# Substitutions in a minibinder against glutaredoxin

Target, glutaredoxin: MTTENVTIYSTLSCPYCVRAKQLLERKGVAYKEINLSNEAPEVRLELMQRTNHRTVPQIFIKDQFIGGFDQLYALEREGKLDQLLA

Starting binder: SDDFEELFRLFPPKIQEIIRKVAKKHGVSEKVVFDVATAISHDIGDEKATAKELLGKASPEVIKDVAESVSDNVGDIAKAIAKAVAAS

Folding the sequences together gives this model.
């Protein structure tokens, strides 16, 4: 949050959340993780209202909703992720 | 997008063991049980849509067992799914 430009909303047993974090870690990108398994149900509802998405991970870069792992991976594969992080 | 063998190994070891045991108990493939556990673990919202998808992948008994076994991770959602499936 303070220095991190990336926020990942996750749950405890979430393979695609693990893949998203691994991708960011390989690129040396710091991220904030909000584990919804540790949050009140209202946090999940507010997140879904904000993003109109029902699955995790939900990934934000500079407060812009990117989507889930597939969207993050596509950005990296296309060489666009570094531009968003810059 | 979903690679059973690769994603399966990303579950905590305890969840992997549950998948193996549930598959053996119900005489279904580990992939069927894995698909149910994966859907539960990633879904944070619409329980009716999730329950409908899950019924296409496994029997209500398997869905209930998997939901209850992973409930510590997605508690309220897993309970709602298990109840909706049992009511159908």
């Amino acid at each position: 949050m303070t220095t991190e430009n990336v926020t990942i909303y996750s749950t405890l047993s979430c393979p695609y959340c693990v893949r998203a974090k691994q991708l960011l870690e390989r690129k040396g990108v710091a991220y904030k993780e909000i584990n919804l398994s540790n949050e009140a149900p209202e946090v999940r509802l507010e997140l879904m209202q904000r993003t109109n998405h029902r699955t995790v991970p939900q990934i934000f870069i500079k407060d812009q909703f990117i989507g889930g792992f597939d969207q993050l991976y596509a950005l990296e594969r296309e060489g666009k992720l570094d531009q968003l992080l810059a | 997008s979903d690679d059973f063998e690769e994603l399966f190994r990303l579950f905590p070891p305890k969840i992997q063991e549950i998948i193996r045991k549930v598959a053996k108990k119900h005489g279904v493939s580990e992939k069927v049980v894995f698909d149910v556990a994966t859907a539960i673990s990633h879904d944070i919202g619409d329980e009716k849509a999730t329950a409908k998808e899950l019924l296409g992948k496994a029997s209500p008994e398997v869905i209930k067992d998997v939901a209850e076994s992973v409930s510590d991770n997605v508690g309220d959602i897993a309970k709602a799914i298990a109840k909706a499936v049992a009511a159908s």

All structures and binding effects described here are computed predictions, and none of the binders has been made or assayed.

## Step 1: Asp2Met + Asp46Lys

Asp2Met + Asp46Lys is predicted to be damaging relative to the starting binder, which remains the working design. Binder Asp2 has no stable partner, while the loop residue Asp46 rests against target Arg54. A lysine there might repel the arginine, but the variant cannot be placed reliably on the target, so its contacts are unknown.

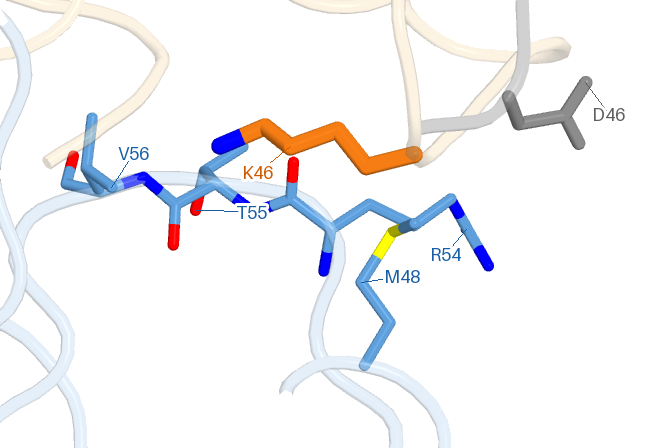
Asp46Lys overlaid on the earlier pose near target Met48, Arg54, Thr55 and Val56, with the old side chain gray, the new one orange and target residues blue. The close-ups each come from a single predicted structure, whose polar contacts are dashed; the text counts only contacts that most of the models share.

## Step 2: Glu6Arg + Asp76Glu

Glu6Arg + Asp76Glu gives a predicted loss and is dropped. In binder helix 1, Glu6 forms a salt bridge with target Arg19; in helix 6, Asp76 only grazes target Pro41. Reversing the charge at position 6 plausibly turns attraction into repulsion, although no dependable model of the new complex emerges.

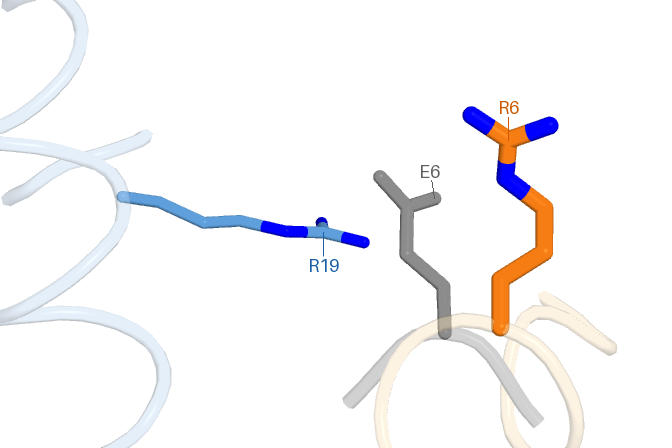
Glu6Arg overlaid on the earlier pose, beside target Arg19.

## Step 3: Pro12Thr + His42Leu + Gly45Glu

Pro12Thr + His42Leu + Gly45Glu is predicted to be damaging and is not kept. Binder His42, in helix 3, lies against target Cys14, Tyr16 and Val56 and shares a main-chain hydrogen bond with that valine. In the binder's loops, Pro12 meets target Ser13, and Gly45 brushes target Met48 and Arg54. The variant's placement is uncertain, and no single substitution can be blamed.

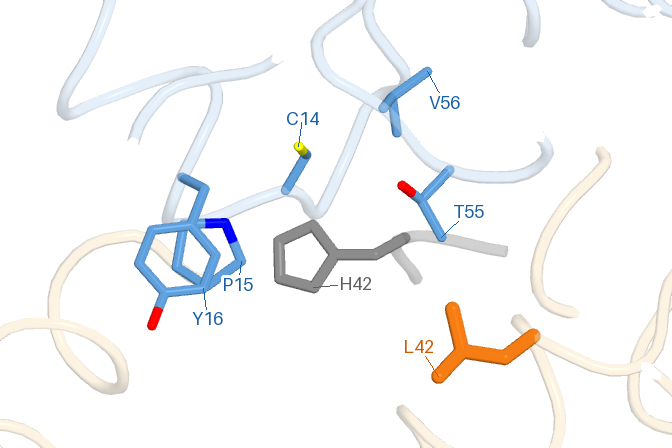
His42Leu overlaid on the earlier pose, among target Cys14, Tyr16, Thr55 and Val56.

## Step 4: His42Val + Ile77Ser

A predicted loss follows His42Val + Ile77Ser, leaving the working design unchanged. The pair replaces the histidine facing target Val56 and a helix 6 isoleucine that just reaches target Arg44. Valine branches close to the backbone and might disturb the main-chain bond, but the binding geometry is too uncertain to tell.

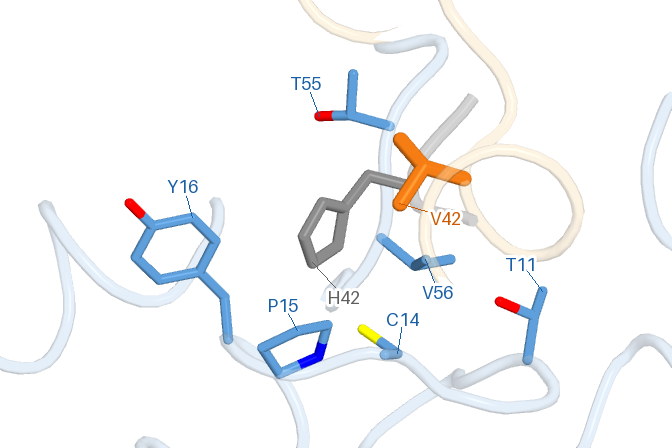
His42Val with target Thr11, Cys14, Tyr16 and Val56.

## Step 5: Thr38Asn + Ala49Ser

Thr38Asn + Ala49Ser is predicted to be advantageous, and both substitutions enter the working design. Neither original residue contacts the target consistently. Binder Asn38, in helix 3, now lightly touches target Pro15 and Tyr16, while binder Ser49, in helix 4, still has no regular partner. These contacts do little to explain the gain.

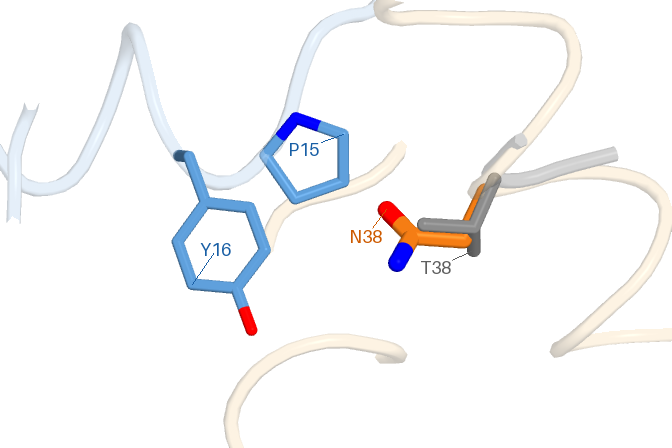
Thr38Asn beside target Pro15 and Tyr16.

## Step 6: Ala39Lys + His42Ser + Asn73Phe

Ala39Lys + His42Ser + Asn73Phe brings a large predicted gain and is carried forward. Binder Ser42 gives up the histidine's packing against target Thr55 and Val56 but keeps the main-chain bond, suggesting that a small side chain suits this close approach of the two backbones. In helix 5, binder Asn73 only skims target Leu12 and Ser13, whereas Phe73 hydrogen-bonds to that serine through its backbone. Binder Ser49 also gains a hydrogen bond to target Arg54.

There are apparent costs. Binder Lys39, replacing a helix 3 alanine with no stable contact, puts positive charge near target Arg54. Binder Ile44 loses its packing with target Val56, and binder Val74 its backbone bond to target Ser37. The gain belongs to the three substitutions as a set.

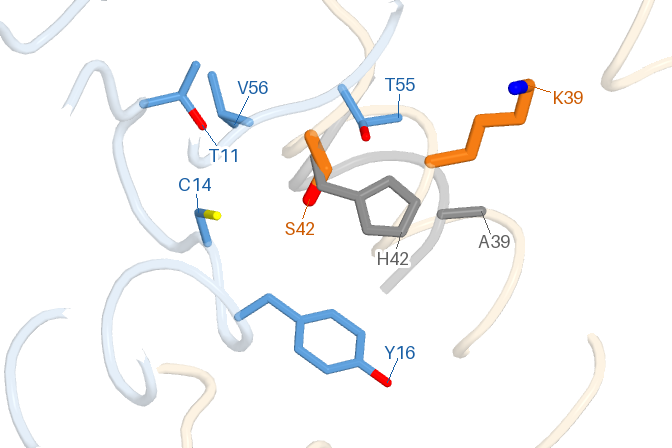
His42Ser + Ala39Lys with target Cys14, Tyr16, Thr55 and Val56.

## Step 7: Asp43Glu + Gly45Tyr

The loop substitutions Asp43Glu + Gly45Tyr are predicted to be damaging and are discarded. Binder Glu43 retains the aspartate's salt bridge to target Arg54 and adds a backbone bond to target Arg44. Binder Tyr45 settles against target Leu45 and Met48, exceeding the glycine's faint contact. However, binder Ile44 no longer packs against target Arg44, and binder Ser49 loses its bond to target Arg54. The larger side chains may unsettle neighbouring interactions worth more than those they add.

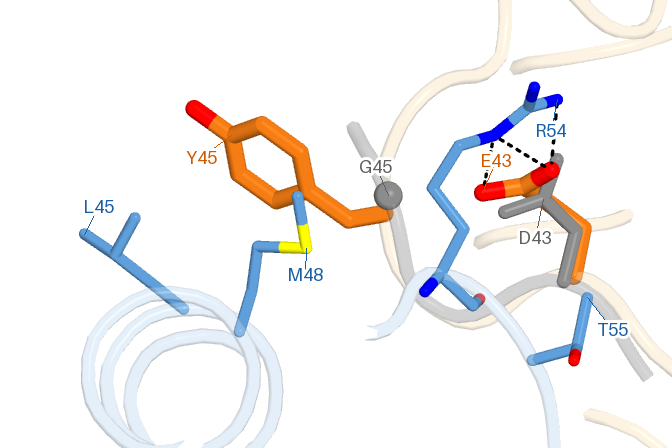
Asp43Glu + Gly45Tyr with target Leu45, Met48, Arg54 and Thr55.

## Step 8: Ser42His + Ser49Ala

Restoring two starting residues with Ser42His + Ser49Ala yields a predicted loss, so both serines stay. Binder His42 keeps the main-chain bond to target Val56 and regains contact with target Thr55. Binder Ala49 lacks the hydroxyl that bonds to target Arg54. At least one serine therefore appears useful, though their contributions are not separated.

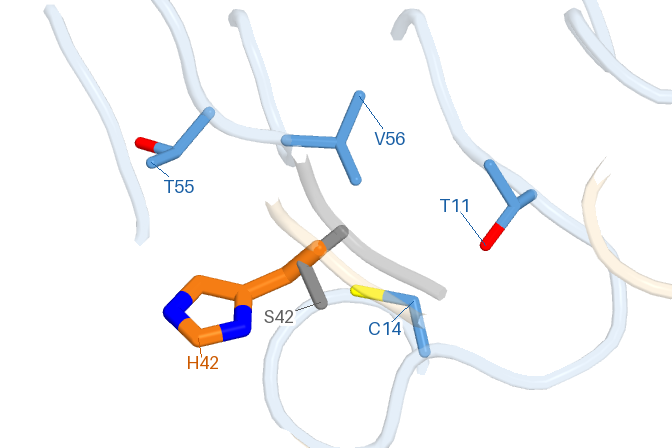
Ser42His with target Thr11, Cys14, Thr55 and Val56.

## Step 9: Ser41His + Gly45Tyr

Ser41His + Gly45Tyr is predicted to be severely damaging and is rejected. In helix 3, binder Ser41 bonds through its backbone to target Thr11 and through its hydroxyl to the backbone of target Ser13. Histidine preserves the first bond but replaces the second with simple packing. Binder Tyr45 now leans on target Arg54. The lost bond or the added bulk at either site could be responsible.

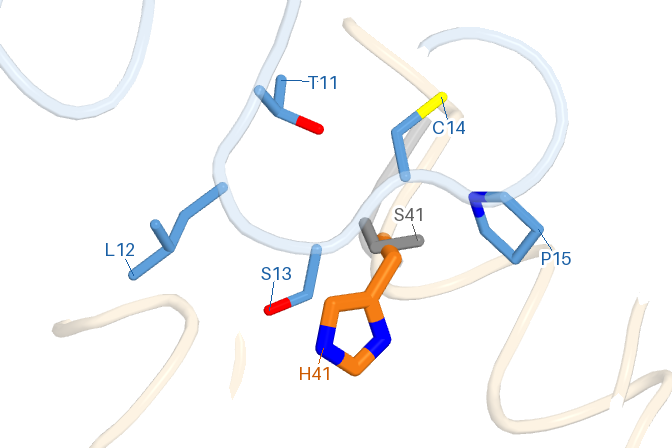
Ser41His beside the target segment from Thr11 to Pro15.

## Step 10: Leu10Asp + Ile77Ala

Leu10Asp + Ile77Ala produces a predicted loss and is set aside. Binder Leu10, in helix 1, covers target Pro15, Val18 and Arg19. Aspartate still meets the proline and forms a salt bridge with the arginine, but leaves the valine, and binder Glu6 loses its own bridge to that arginine. Binder Ala77 has no lasting contact. Elsewhere, binder Glu47 pairs with target Arg44, while binder Ser41 loses its bond to target Ser13. The new charge pairs may not compensate for reduced nonpolar coverage.

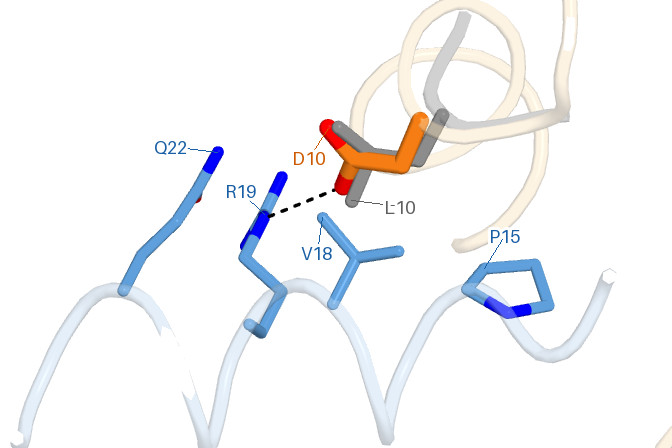
Leu10Asp with target Pro15, Val18, Arg19 and Gln22.

## Step 11: Phe11Leu + Phe73Leu

Phe11Leu + Phe73Leu is predicted to be damaging, and the working design keeps both phenylalanines. At binder loop position 11, leucine touches target Ser13 and Pro15, as the ring does. Binder Leu73 packs against target Leu12 but lacks the backbone bond to target Ser13. That lost bond or the smaller side chains may outweigh the new packing by binder Ile15, Phe34 and Ser41.

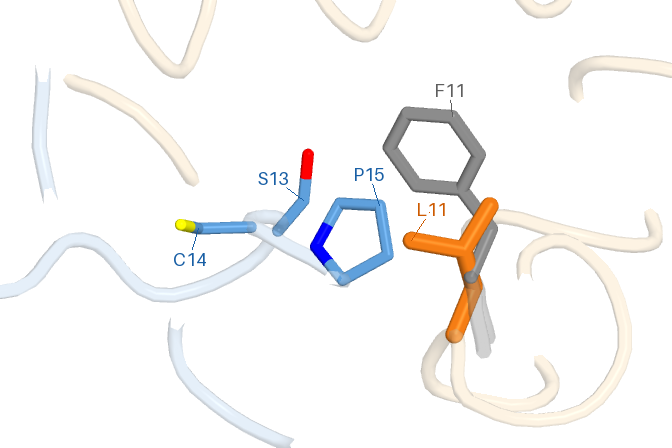
Phe11Leu with target Ser13, Cys14 and Pro15.

## Step 12: Leu7Ala + Leu10Tyr

Leu7Ala + Leu10Tyr gives a predicted gain and joins the working design. In helix 1, binder Leu7 contacts target Pro15, Tyr16 and Arg19, of which alanine retains only the tyrosine. Binder Tyr10 still covers target Pro15, Val18 and Arg19 and extends to target Gln22. Binder Asp3 now packs against and hydrogen-bonds to target Tyr16, while binder Glu6 exchanges its salt bridge with target Arg19 for packing. Pairing a smaller side chain with a larger one a turn away may seat the helix better.

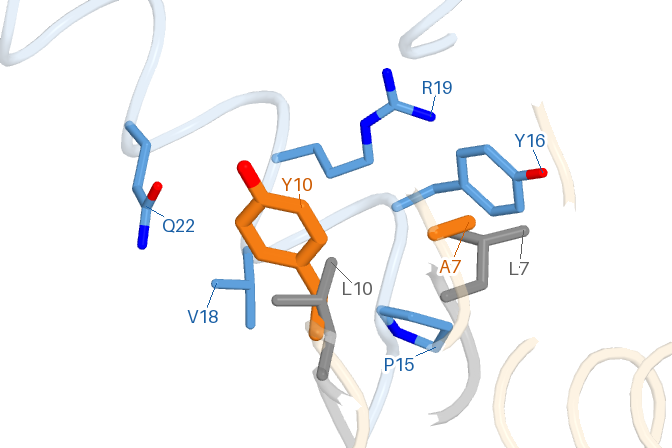
Leu7Ala + Leu10Tyr with target Pro15, Tyr16, Val18, Arg19 and Gln22.

## Step 13: Phe11Leu + Ser49Thr

A large predicted loss accompanies Phe11Leu + Ser49Thr, which is not adopted. Binder Leu11 keeps target Pro15 but leaves target Ser13, which also loses its contact with binder Pro12 and its bond to binder Phe73. Despite its hydroxyl, binder Thr49 only grazes target Arg54 where serine forms a hydrogen bond. These losses seem to outweigh the restored bridge from binder Glu6 to target Arg19 and a backbone bond from binder Gly45 to target Arg44.

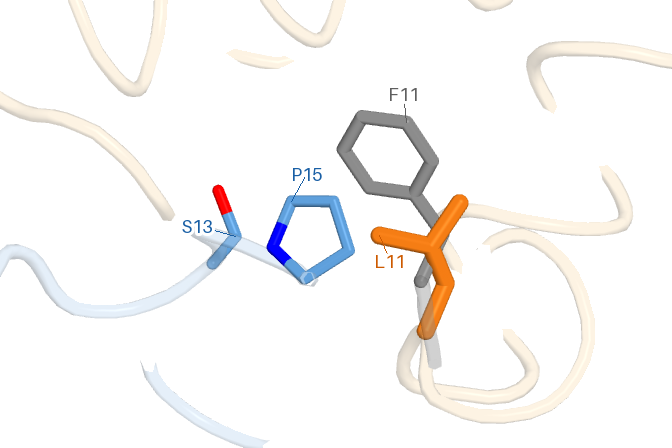
Phe11Leu beside target Ser13 and Pro15.

## Step 14: Ala7Tyr + Ser42Thr

Ala7Tyr + Ser42Thr is predicted to be damaging and is dropped. Both residues add contacts: binder Tyr7 reaches target Pro15 and Arg19 as well as Tyr16, and binder Thr42 meets target Cys14 and Tyr16 while keeping its main-chain bond. Yet binder Tyr10 withdraws from target Gln22, and the salt bridge to target Arg19 passes from binder Asp3 to Glu6. Extra bulk may shift helix 1, although the contacts give no clear explanation.

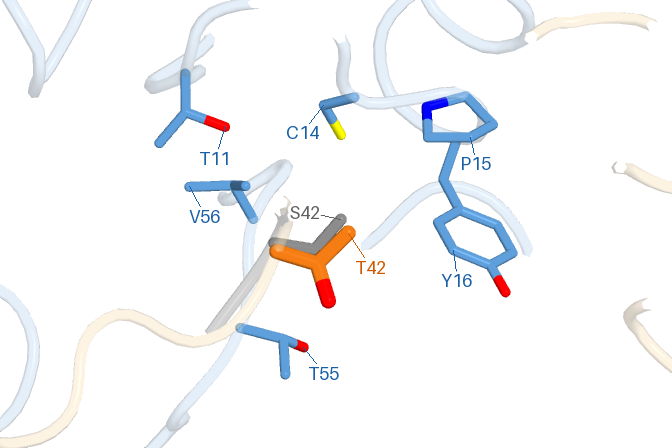
Ser42Thr with target Cys14, Tyr16, Thr55 and Val56.

## Step 15: Asp43Trp + Ser49Tyr

Asp43Trp + Ser49Tyr causes a large predicted loss and is discarded. Binder Trp43 only brushes target Arg44, Arg54 and Thr55, and binder Tyr49 lies against target Arg54 without the serine's hydrogen bond. That arginine also loses its salt bridges to binder Asp43 and Glu53. Losing these polar partners probably costs more than is saved by its separation from binder Lys39.

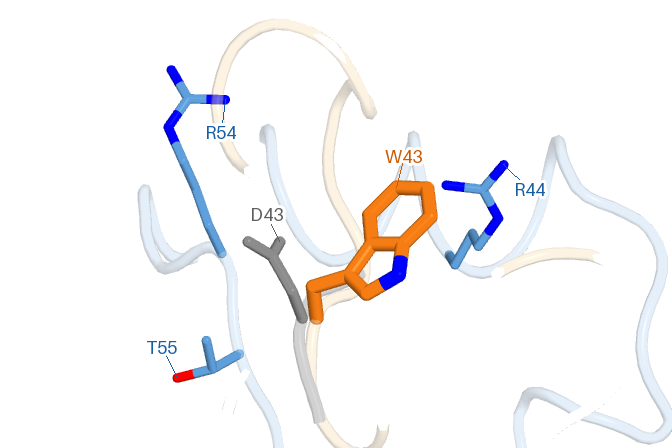
Asp43Trp with target Arg44, Arg54 and Thr55.

## Step 16: Asp43Tyr + Val74Trp

Asp43Tyr + Val74Trp is predicted to be strongly damaging, so the working design stands. Binder Tyr43 rests on target Arg54 and Thr55 but cannot form the aspartate's salt bridge. In helix 5, where valine makes only glancing contact, binder Trp74 bonds to the backbone of target Leu12 and packs against target Ser13. Binder Phe73 loses its bond to that serine. Aromatic packing again seems a poor replacement for charge pairing.

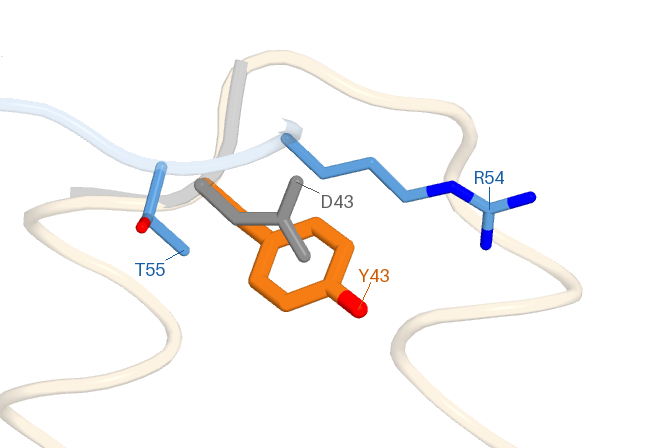
Asp43Tyr beside target Arg54 and Thr55.

## The resulting design and what glutaredoxin favors

The best design carries Leu7Ala + Leu10Tyr + Thr38Asn + Ala39Lys + His42Ser + Ala49Ser + Asn73Phe. It shows a large predicted gain over the start, with a confidently modelled interface.

Final binder: SDDFEEAFRYFPPKIQEIIRKVAKKHGVSEKVVFDVANKISSDIGDEKSTAKELLGKASPEVIKDVAESVSDFVGDIAKAIAKAVAAS

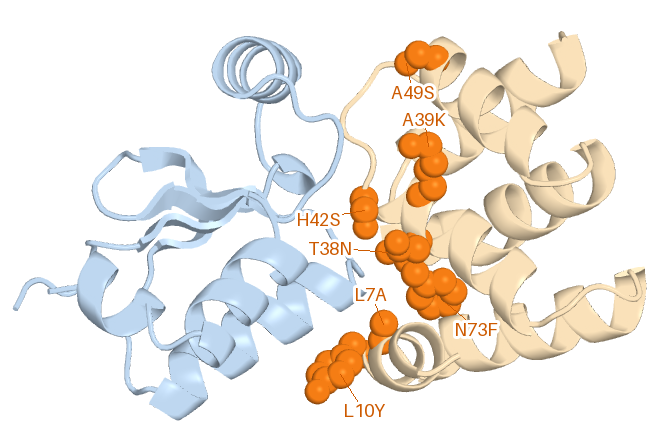
The final complex, with the target pale blue, the binder pale orange and side chains that differ from the start as orange spheres.

Because substitutions always come in groups, preferences at single positions are inferences. Along the target surface from Ser13 to Gln22, the predictions favor aromatic side chains at binder positions 10 and 11 and a small one at 7, with binder Asp3 engaging target Tyr16 and Arg19. They also favor keeping binder Phe73 and its backbone bond to target Ser13.

Binder Ser41, Ser42 and Ile44 make backbone hydrogen bonds to target Thr11, Val56 and Arg54, respectively. Small polar side chains are preferred at the first two positions, while the nonpolar isoleucine lies among target Leu36, Arg44, Leu47 and Met48. Target Arg54 appears best served by acidic and hydrogen-bonding partners, here binder Asp43, Ser49 and Glu53.

On the binder, the predictions disfavor positive charge at 6 or 46, aspartate at 10, leucine at 11, aromatic rings at 43, 45 or 49, and enlarging the serines at 41 and 42. Added contacts often accompany a predicted loss when they come at the expense of existing hydrogen bonds and salt bridges.